Our target is the bacterial protein Phenylacetic acid degradation b: MLDKVYDVFARKDRGDQLVHIGYVDAMDDETAKVHAWTTYDEERWFEMCVVERTAIVPVNRDDGPFAKARRAAHHD

Our starting design is a minibinder of 73 residues: SSAAFLARLASLARQGPGVPSEELRETARFLRGRIRELRAEAEREPDDERRAKLRAAAFIHRYYAEKFERLAQ

Co-folded model of the target and the binder:
Amino acid sequence: MLDKVYDVFARKDRGDQLVHIGYVDAMDDETAKVHAWTTYDEERWFEMCVVERTAIVPVNRDDGPFAKARRAAHHD
Amino acid sequence: SSAAFLARLASLARQGPGVPSEELRETARFLRGRIRELRAEAEREPDDERRAKLRAAAFIHRYYAEKFERLAQ
């Protein structure tokens, strides 16, 4: 009921940048780590990490997977 | 293939109450059977990393089985 979405970032080699490879549903950090490790297993990743999607702050888009729940129009 | 399968489980979980209860129960029963198989395979796996992967898969199958069982109530 209270699943969070975690975005998964990974890189293939030590010299590479982390890139977004997907997401997993999980109720806590530890489950997210296991879920991601199991789900994205077609590549031998040098590094993999997860982050709760709600912790990602979009800079220049208000649509797509990182958009926050919409409110009534905001005016500055 | 593992990614595709888990993605389908995640999609099913997000549909939640919109899925017929019997489908949820059938899926949970299937996952429970797979848990037993994965754990047995892990017990026979000599490679540490592969064994850990099998146990992680079993853990995630249980996670979804419990979720589907709850949704089917």
């Amino acid at each position: 009921m209270l699943d969070k979405v975690y975005d998964v970032f990974a890189r293939k080699d030590r010299g590479d940048q982390l890139v977004h490879i997907g997401y997993v549903d999980a109720m806590d950090d530890e489950t997210a780590k296991v879920h991601a490790w199991t789900t994205y297993d077609e590549e031998r990743w040098f590094e993999m990490c997860v982050v709760e999607r709600t912790a990602i702050v979009p800079v220049n888009r208000d649509d797509g997977p990182f958009a926050k729940a919409r409110r009534a129009a905001h005016h500055d | 293939s593992s990614a595709a399968f888990l993605a389908r489980l995640a999609s099913l979980a997000r549909q939640g109450p919109g899925v017929p209860s019997e489908e949820l129960r059938e899926t949970a029963r299937f996952l429970r059977g797979r848990i037993r198989e994965l754990r047995a395979e892990a017990e026979r796996e000599p490679d540490d990393e592969r064994r850990a992967k099998l146990r992680a898969a079993a853990f995630i199958h249980r996670y979804y089985a419990e979720k589907f069982e709850r949704l089917a109530q």

The site includes a target helix carrying Thr31, Val34, His35, Trp37, Thr38 and Thr39, and a strand running through Tyr23 to Ala26. Nearby loops add Met27, Tyr40 and the charged Asp3, Asp41, Glu42 and Arg44. Every replacement is made in the binder, and each variant is built on, and compared with, the best design so far. All the structures and outcomes we discuss come from computation, with nothing measured by experiment.

## Variant 1

We begin with Phe59→Leu in helix 3. The starting design cannot be placed reliably on the target, so we have no contacts to read. The variant ranks worse, and its placement is also uncertain.

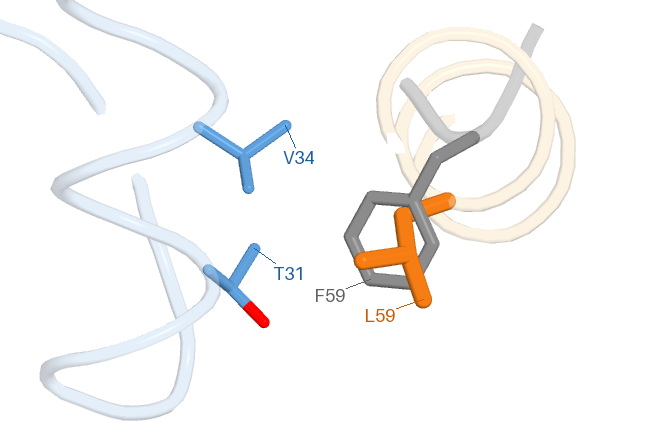
Phe59→Leu, with the old side chain gray, the new one orange, and target Thr31 and Val34 blue. The close-ups each come from a single predicted structure, whose polar contacts are dashed; a bond that most other predictions lack is treated as absent in the text.

## Variant 2

Ala56→Val puts a branched side chain on the same helix. The predicted effect is negative, and without a dependable complex we cannot say why.

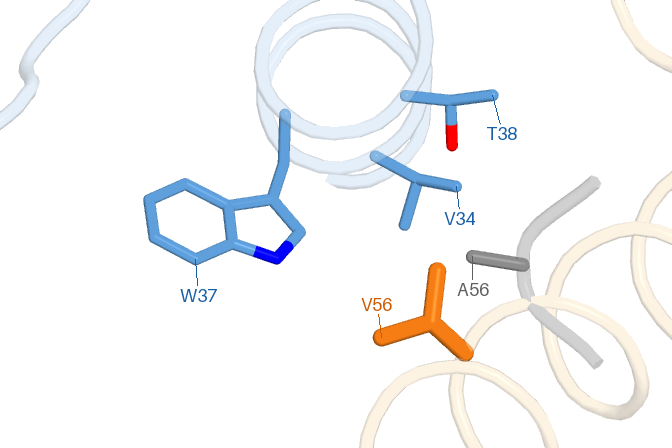
Ala56→Val with target Val34, Trp37 and Thr38.

## Variant 3

Arg14→His + Ala52→Val alters helices 1 and 3 together. The pair is expected to hurt. The binder still has no settled position, and we cannot separate the two effects.

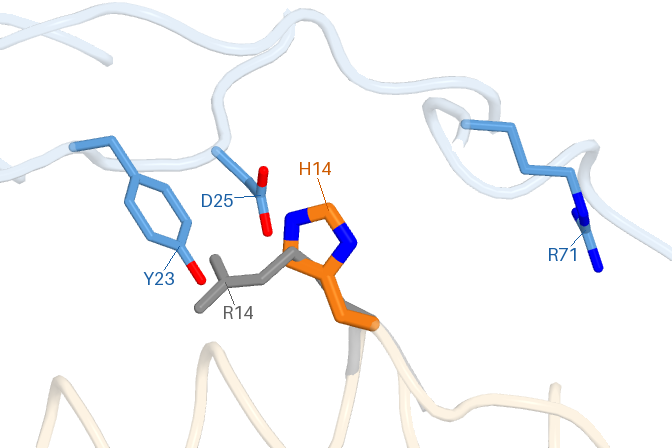
Arg14→His, old binder overlaid on the new pose, with target Tyr23, Asp25 and Arg71.

## Variant 4

Ala3→His + Ala56→Trp exchanges a methyl group for a ring system on each of those helices. This ranks worse, again with no trustworthy contacts to explain it.

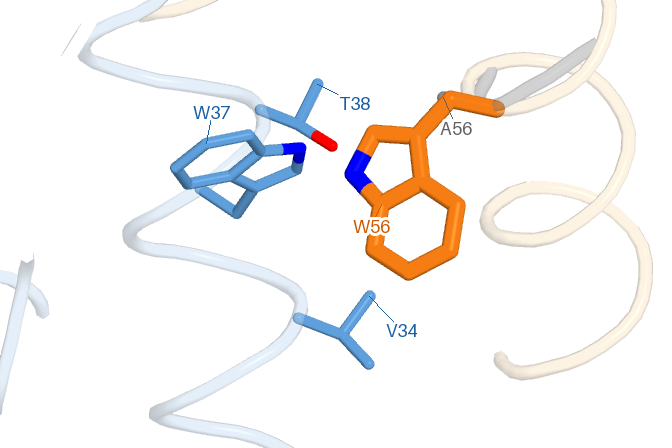
Ala56→Trp, old binder overlaid, with target Val34, Trp37 and Thr38.

## Variant 5

Still on the starting design, Ala10→Gln adds a longer, polar side chain to helix 1. It is expected to help, and we carry it forward.

Now the model gives a credible complex. Gln10 lies along target Tyr23, Val24 and Asp25 and hydrogen-bonds to the Asp25 backbone. Its amide can reach a strand's backbone as alanine's methyl cannot, which probably helps fix the binder's position.

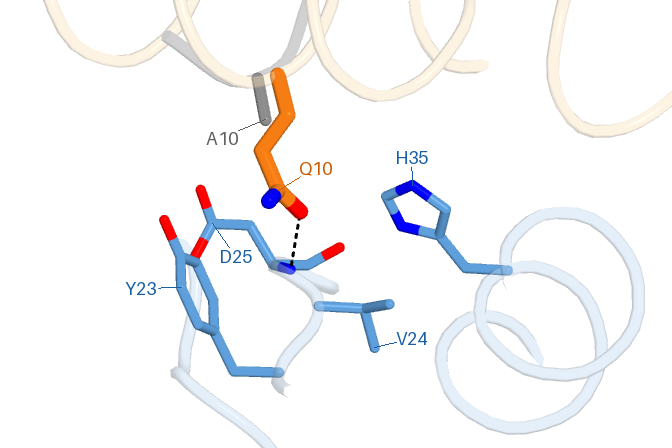
Ala10→Gln with target Tyr23, Val24, Asp25 and His35.

## Variant 6

Next is Ser1→His + Tyr63→Phe. At the binder's tip, Ser1 hydrogen-bonds to target Glu42. On helix 3, Tyr63 hydrogen-bonds to target Asp3 and rests against Thr31.

The variant ranks far worse, and its placement becomes uncertain. Losing the tyrosine hydroxyl is a plausible cause, although the serine's goes too.

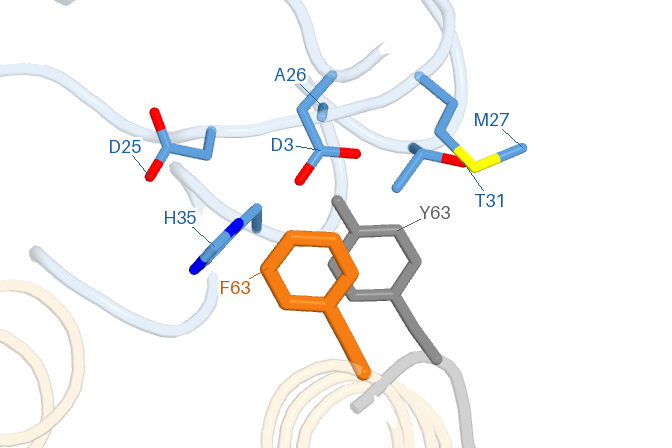
Tyr63→Phe with target Asp3, Met27 and Thr31.

## Variant 7

Ala56→Phe enlarges a residue that sits against target Trp37. The predicted effect is strongly negative, with no reliable docking left. Pairing aromatic rings sounds attractive, but alanine may already fill the available space.

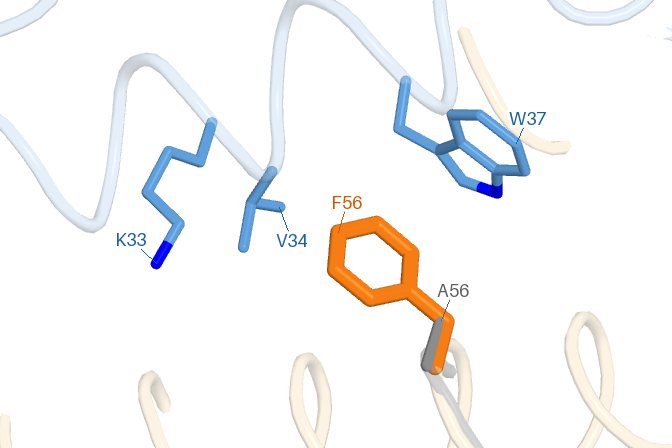
Ala56→Phe, old binder overlaid, with target Lys33, Val34 and Trp37.

## Variant 8

Lys53→Asn shortens a helix 3 residue that lies against target Trp37 and hydrogen-bonds to its backbone. This is expected to be a weaker binder, and the complex is poorly defined. Asparagine can donate a hydrogen bond but probably lacks the reach to do both jobs.

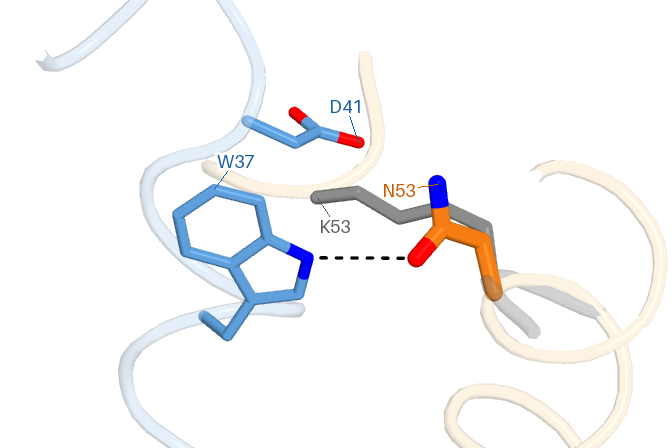
Lys53→Asn with target Trp37 and Asp41.

## Variant 9

Consider Ala52→Pro + Lys67→Leu, both in helix 3. Ala52 touches target Trp37, while Lys67 forms a salt bridge with target Asp3.

The combination is expected to hurt badly, and no clear binding mode remains. Proline may distort the helix, and leucine cannot pair with a carboxylate. Either could be responsible.

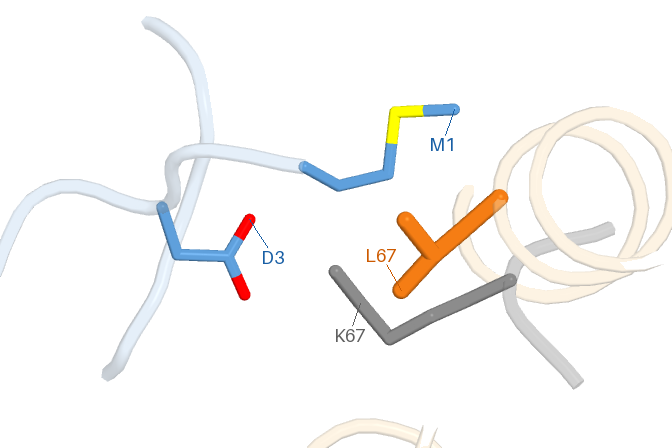
Lys67→Leu with target Met1 and Asp3.

## Variant 10

Arg14→Lys changes a residue that contacts target Tyr23 and makes a salt bridge with Asp25. It ranks far worse, leaving the binder's position unresolved. Positive charge alone seems insufficient here: arginine's longer reach and flat, multiply hydrogen-bonding head may matter.

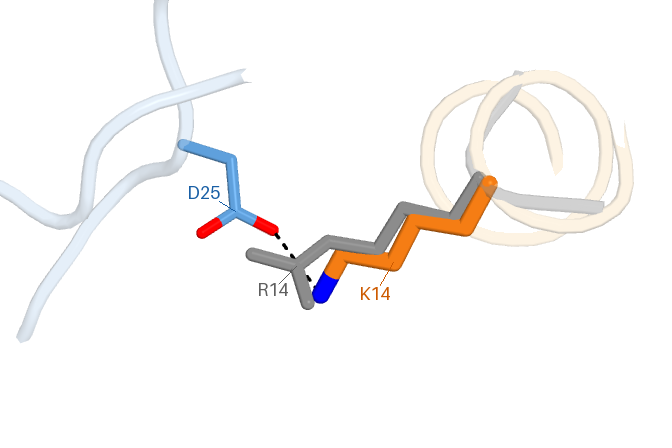
Arg14→Lys, old binder overlaid, with target Asp25.

## Variant 11

Arg14→His, now alone, offers those same target residues a ring. The predicted effect is large and negative, with no dependable placement. Histidine is shorter and mostly neutral, so it probably cannot sustain the salt bridge.

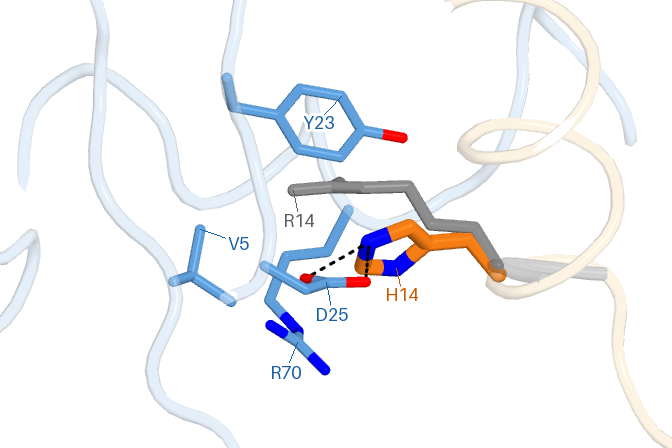
Arg14→His, old binder overlaid, with target Val5, Tyr23 and Asp25.

## Variant 12

Lys53→Ser + Tyr63→Arg replaces the lysine beside target Trp37 and the tyrosine beside target Asp3 and Thr31. We expect a much weaker binder from this prediction, and its contacts cannot be trusted. Serine may be too short, and arginine, though complementary to aspartate, may fit poorly where a ring sat.

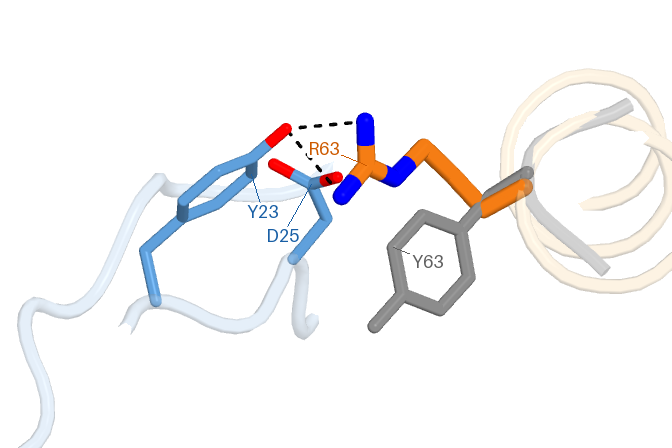
Tyr63→Arg, old binder overlaid, with target Tyr23 and Asp25.

## Variant 13

Ala56→Leu + Tyr63→His involves the same two target patches, Trp37 for the alanine and Asp3 and Thr31 for the tyrosine. It ranks far worse, without a well-defined complex. Crowding at binder position 56 and lost reach at 63 are both plausible.

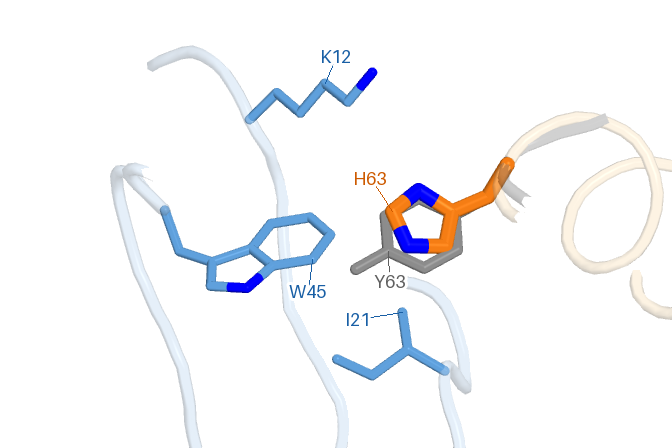
Tyr63→His, old binder overlaid, with target Lys12, Ile21 and Trp45.

## Variant 14

Ala3→Arg lengthens a helix 1 residue that only grazes target Thr39, Asp41 and Glu42. The predicted effect is positive, so Arg3 joins Gln10 in the best design so far.

Arg3 settles against target Thr39 and Tyr40, and binder Ser2 gains a hydrogen bond to target Asp41. The long side chain likely spans a gap, and its charge should suit this acidic loop.

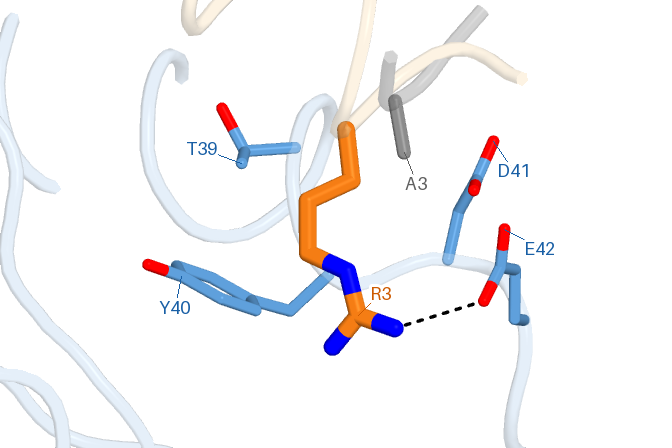
Ala3→Arg with target Thr39, Tyr40, Asp41 and Glu42.

## Variant 15

Now take Leu6→His + Glu49→Tyr. Leu6, in helix 1, contacts target Thr38 and Thr39. Glu49, in helix 3, hardly reaches target Trp37. The variant ranks better, and both replacements stay.

His6 keeps the threonine contacts, adds target His35 and hydrogen-bonds to Thr39. Tyr49 lies against target Trp37 and Arg44. A polar ring among threonines and an aromatic ring beside tryptophan both make sense, but we cannot divide the credit.

Other binder residues adjust. Ser2 meets target Thr39, Gln10 trades target Val24 for His35, and Tyr63 hydrogen-bonds to the target's Met27 backbone. Ser1 and Tyr64 lose their hydrogen bonds to target Glu42 and His35, respectively.

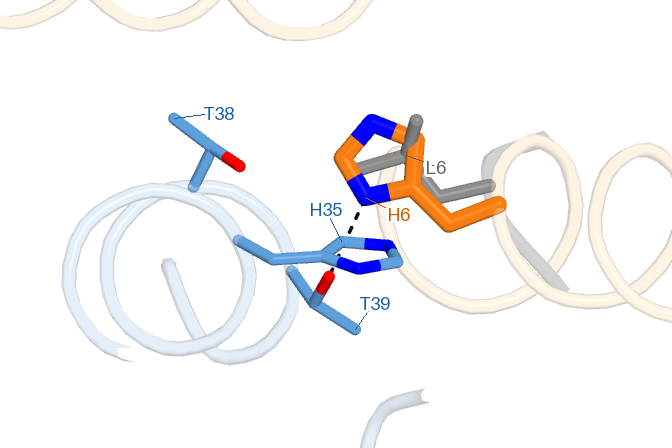
Leu6→His with target His35, Thr38 and Thr39.

## Variant 16

Arg14→Val + Ala57→Arg removes the arginine paired with target Asp25 and adds one on helix 3, where alanine just brushes target Thr38. This is expected to hurt greatly.

Arg57 contacts target Thr38 and forms a salt bridge with Asp41. But Val14 has no lasting partner, and binder Gln10 loses its hold on target Asp25 and His35. The new bridge apparently cannot compensate, which fits the earlier losses at position 14, though Arg57 is never tested alone.

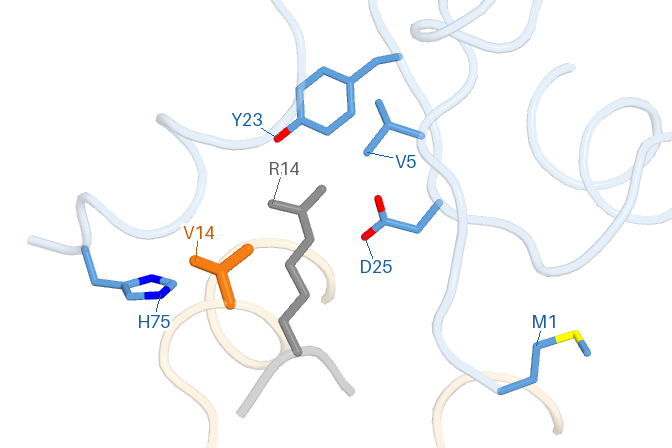
Arg14→Val with target Val5, Tyr23 and Asp25.

## Variant 17

Arg3→Tyr + Tyr49→Glu revisits two positions. At this stage Arg3 touches target Thr39 and Tyr40 and also has a salt bridge to Glu42, while Tyr49 meets target Trp37 and Arg44. The predicted effect is negative.

Tyr3 retains only target Tyr40, and Glu49 scarcely meets Trp37. Binder Ser2 loses target Thr39, and the His6 hydrogen bond moves from that threonine to Thr38. Both replacements give up contacts, so both may contribute.

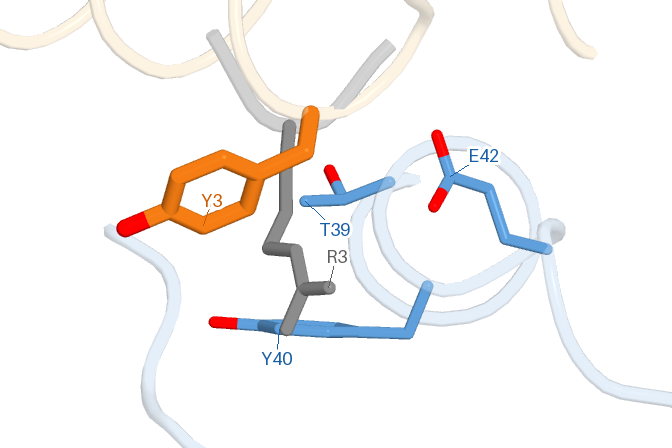
Arg3→Tyr with target Thr39, Tyr40 and Glu42.

## Variant 18

Ile60→Leu moves a branch point in a helix 3 side chain resting on target Val34 and His35. It ranks worse.

Leu60 keeps target His35 but exchanges Val34 for Thr38, while binder Gln10 regains target Val24. Since the two side chains are equal in size, isoleucine's shape probably fits this surface better.

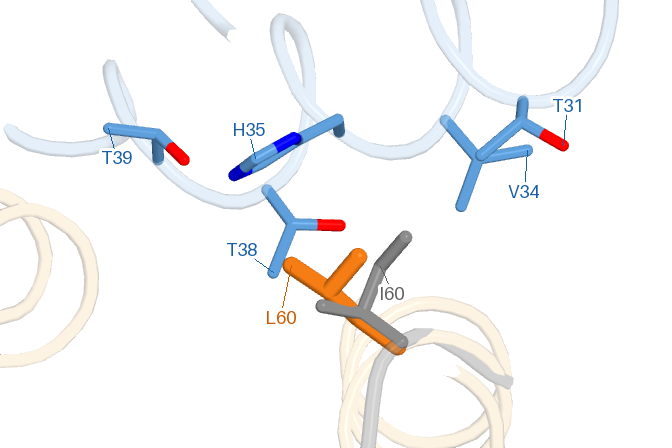
Ile60→Leu with target Val34, His35 and Thr38.

That leaves variant 15 as the best overall. It carries Ala3→Arg + Leu6→His + Ala10→Gln + Glu49→Tyr, ranks far better than the start, and has a confidently predicted interface.

Here is its sequence: SSRAFHARLQSLARQGPGVPSEELRETARFLRGRIRELRAEAEREPDDYRRAKLRAAAFIHRYYAEKFERLAQ

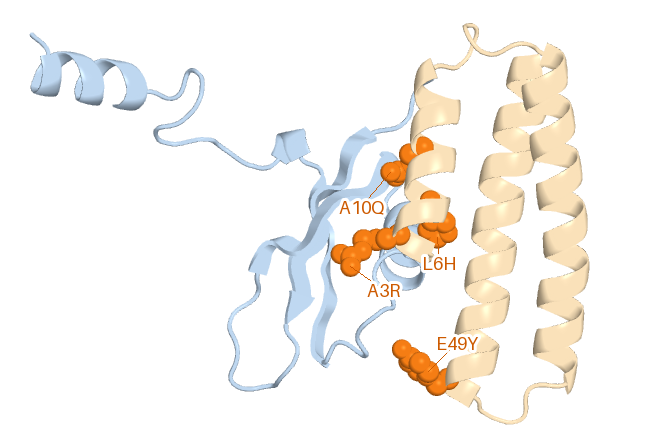
The whole final complex, target pale blue and binder pale orange, with side chains that differ from the start as orange spheres.

So what does this target want? On binder helix 1, the predictions favor polar side chains with reach: Gln10 for the backbone of target Asp25, Arg14 for its carboxylate, and Arg3 for target Thr39, Tyr40 and Glu42. Binder Ser2 and His6 add hydrogen bonds to target Asp41 and Thr39, respectively.

On helix 3, they favor surrounding target Trp37 with an aromatic Tyr49, a long Lys53 and small alanines at 52 and 56. Binder Phe59, Ile60 and Tyr64 supply hydrophobic surface along target Thr31, Val34 and His35, while the binder's Tyr63 hydroxyl and Lys67 charge engage target Asp3. The evidence for binder positions 6, 49, 52, 63 and 67 comes only from paired replacements, and positions 2 and 64 are never varied.

The predictions argue against bulk at binder position 56, shorter side chains at 14 or 53, and leucine at 59 or 60. Even a replacement that preserves charge or size can be expected to hurt when it changes reach or shape.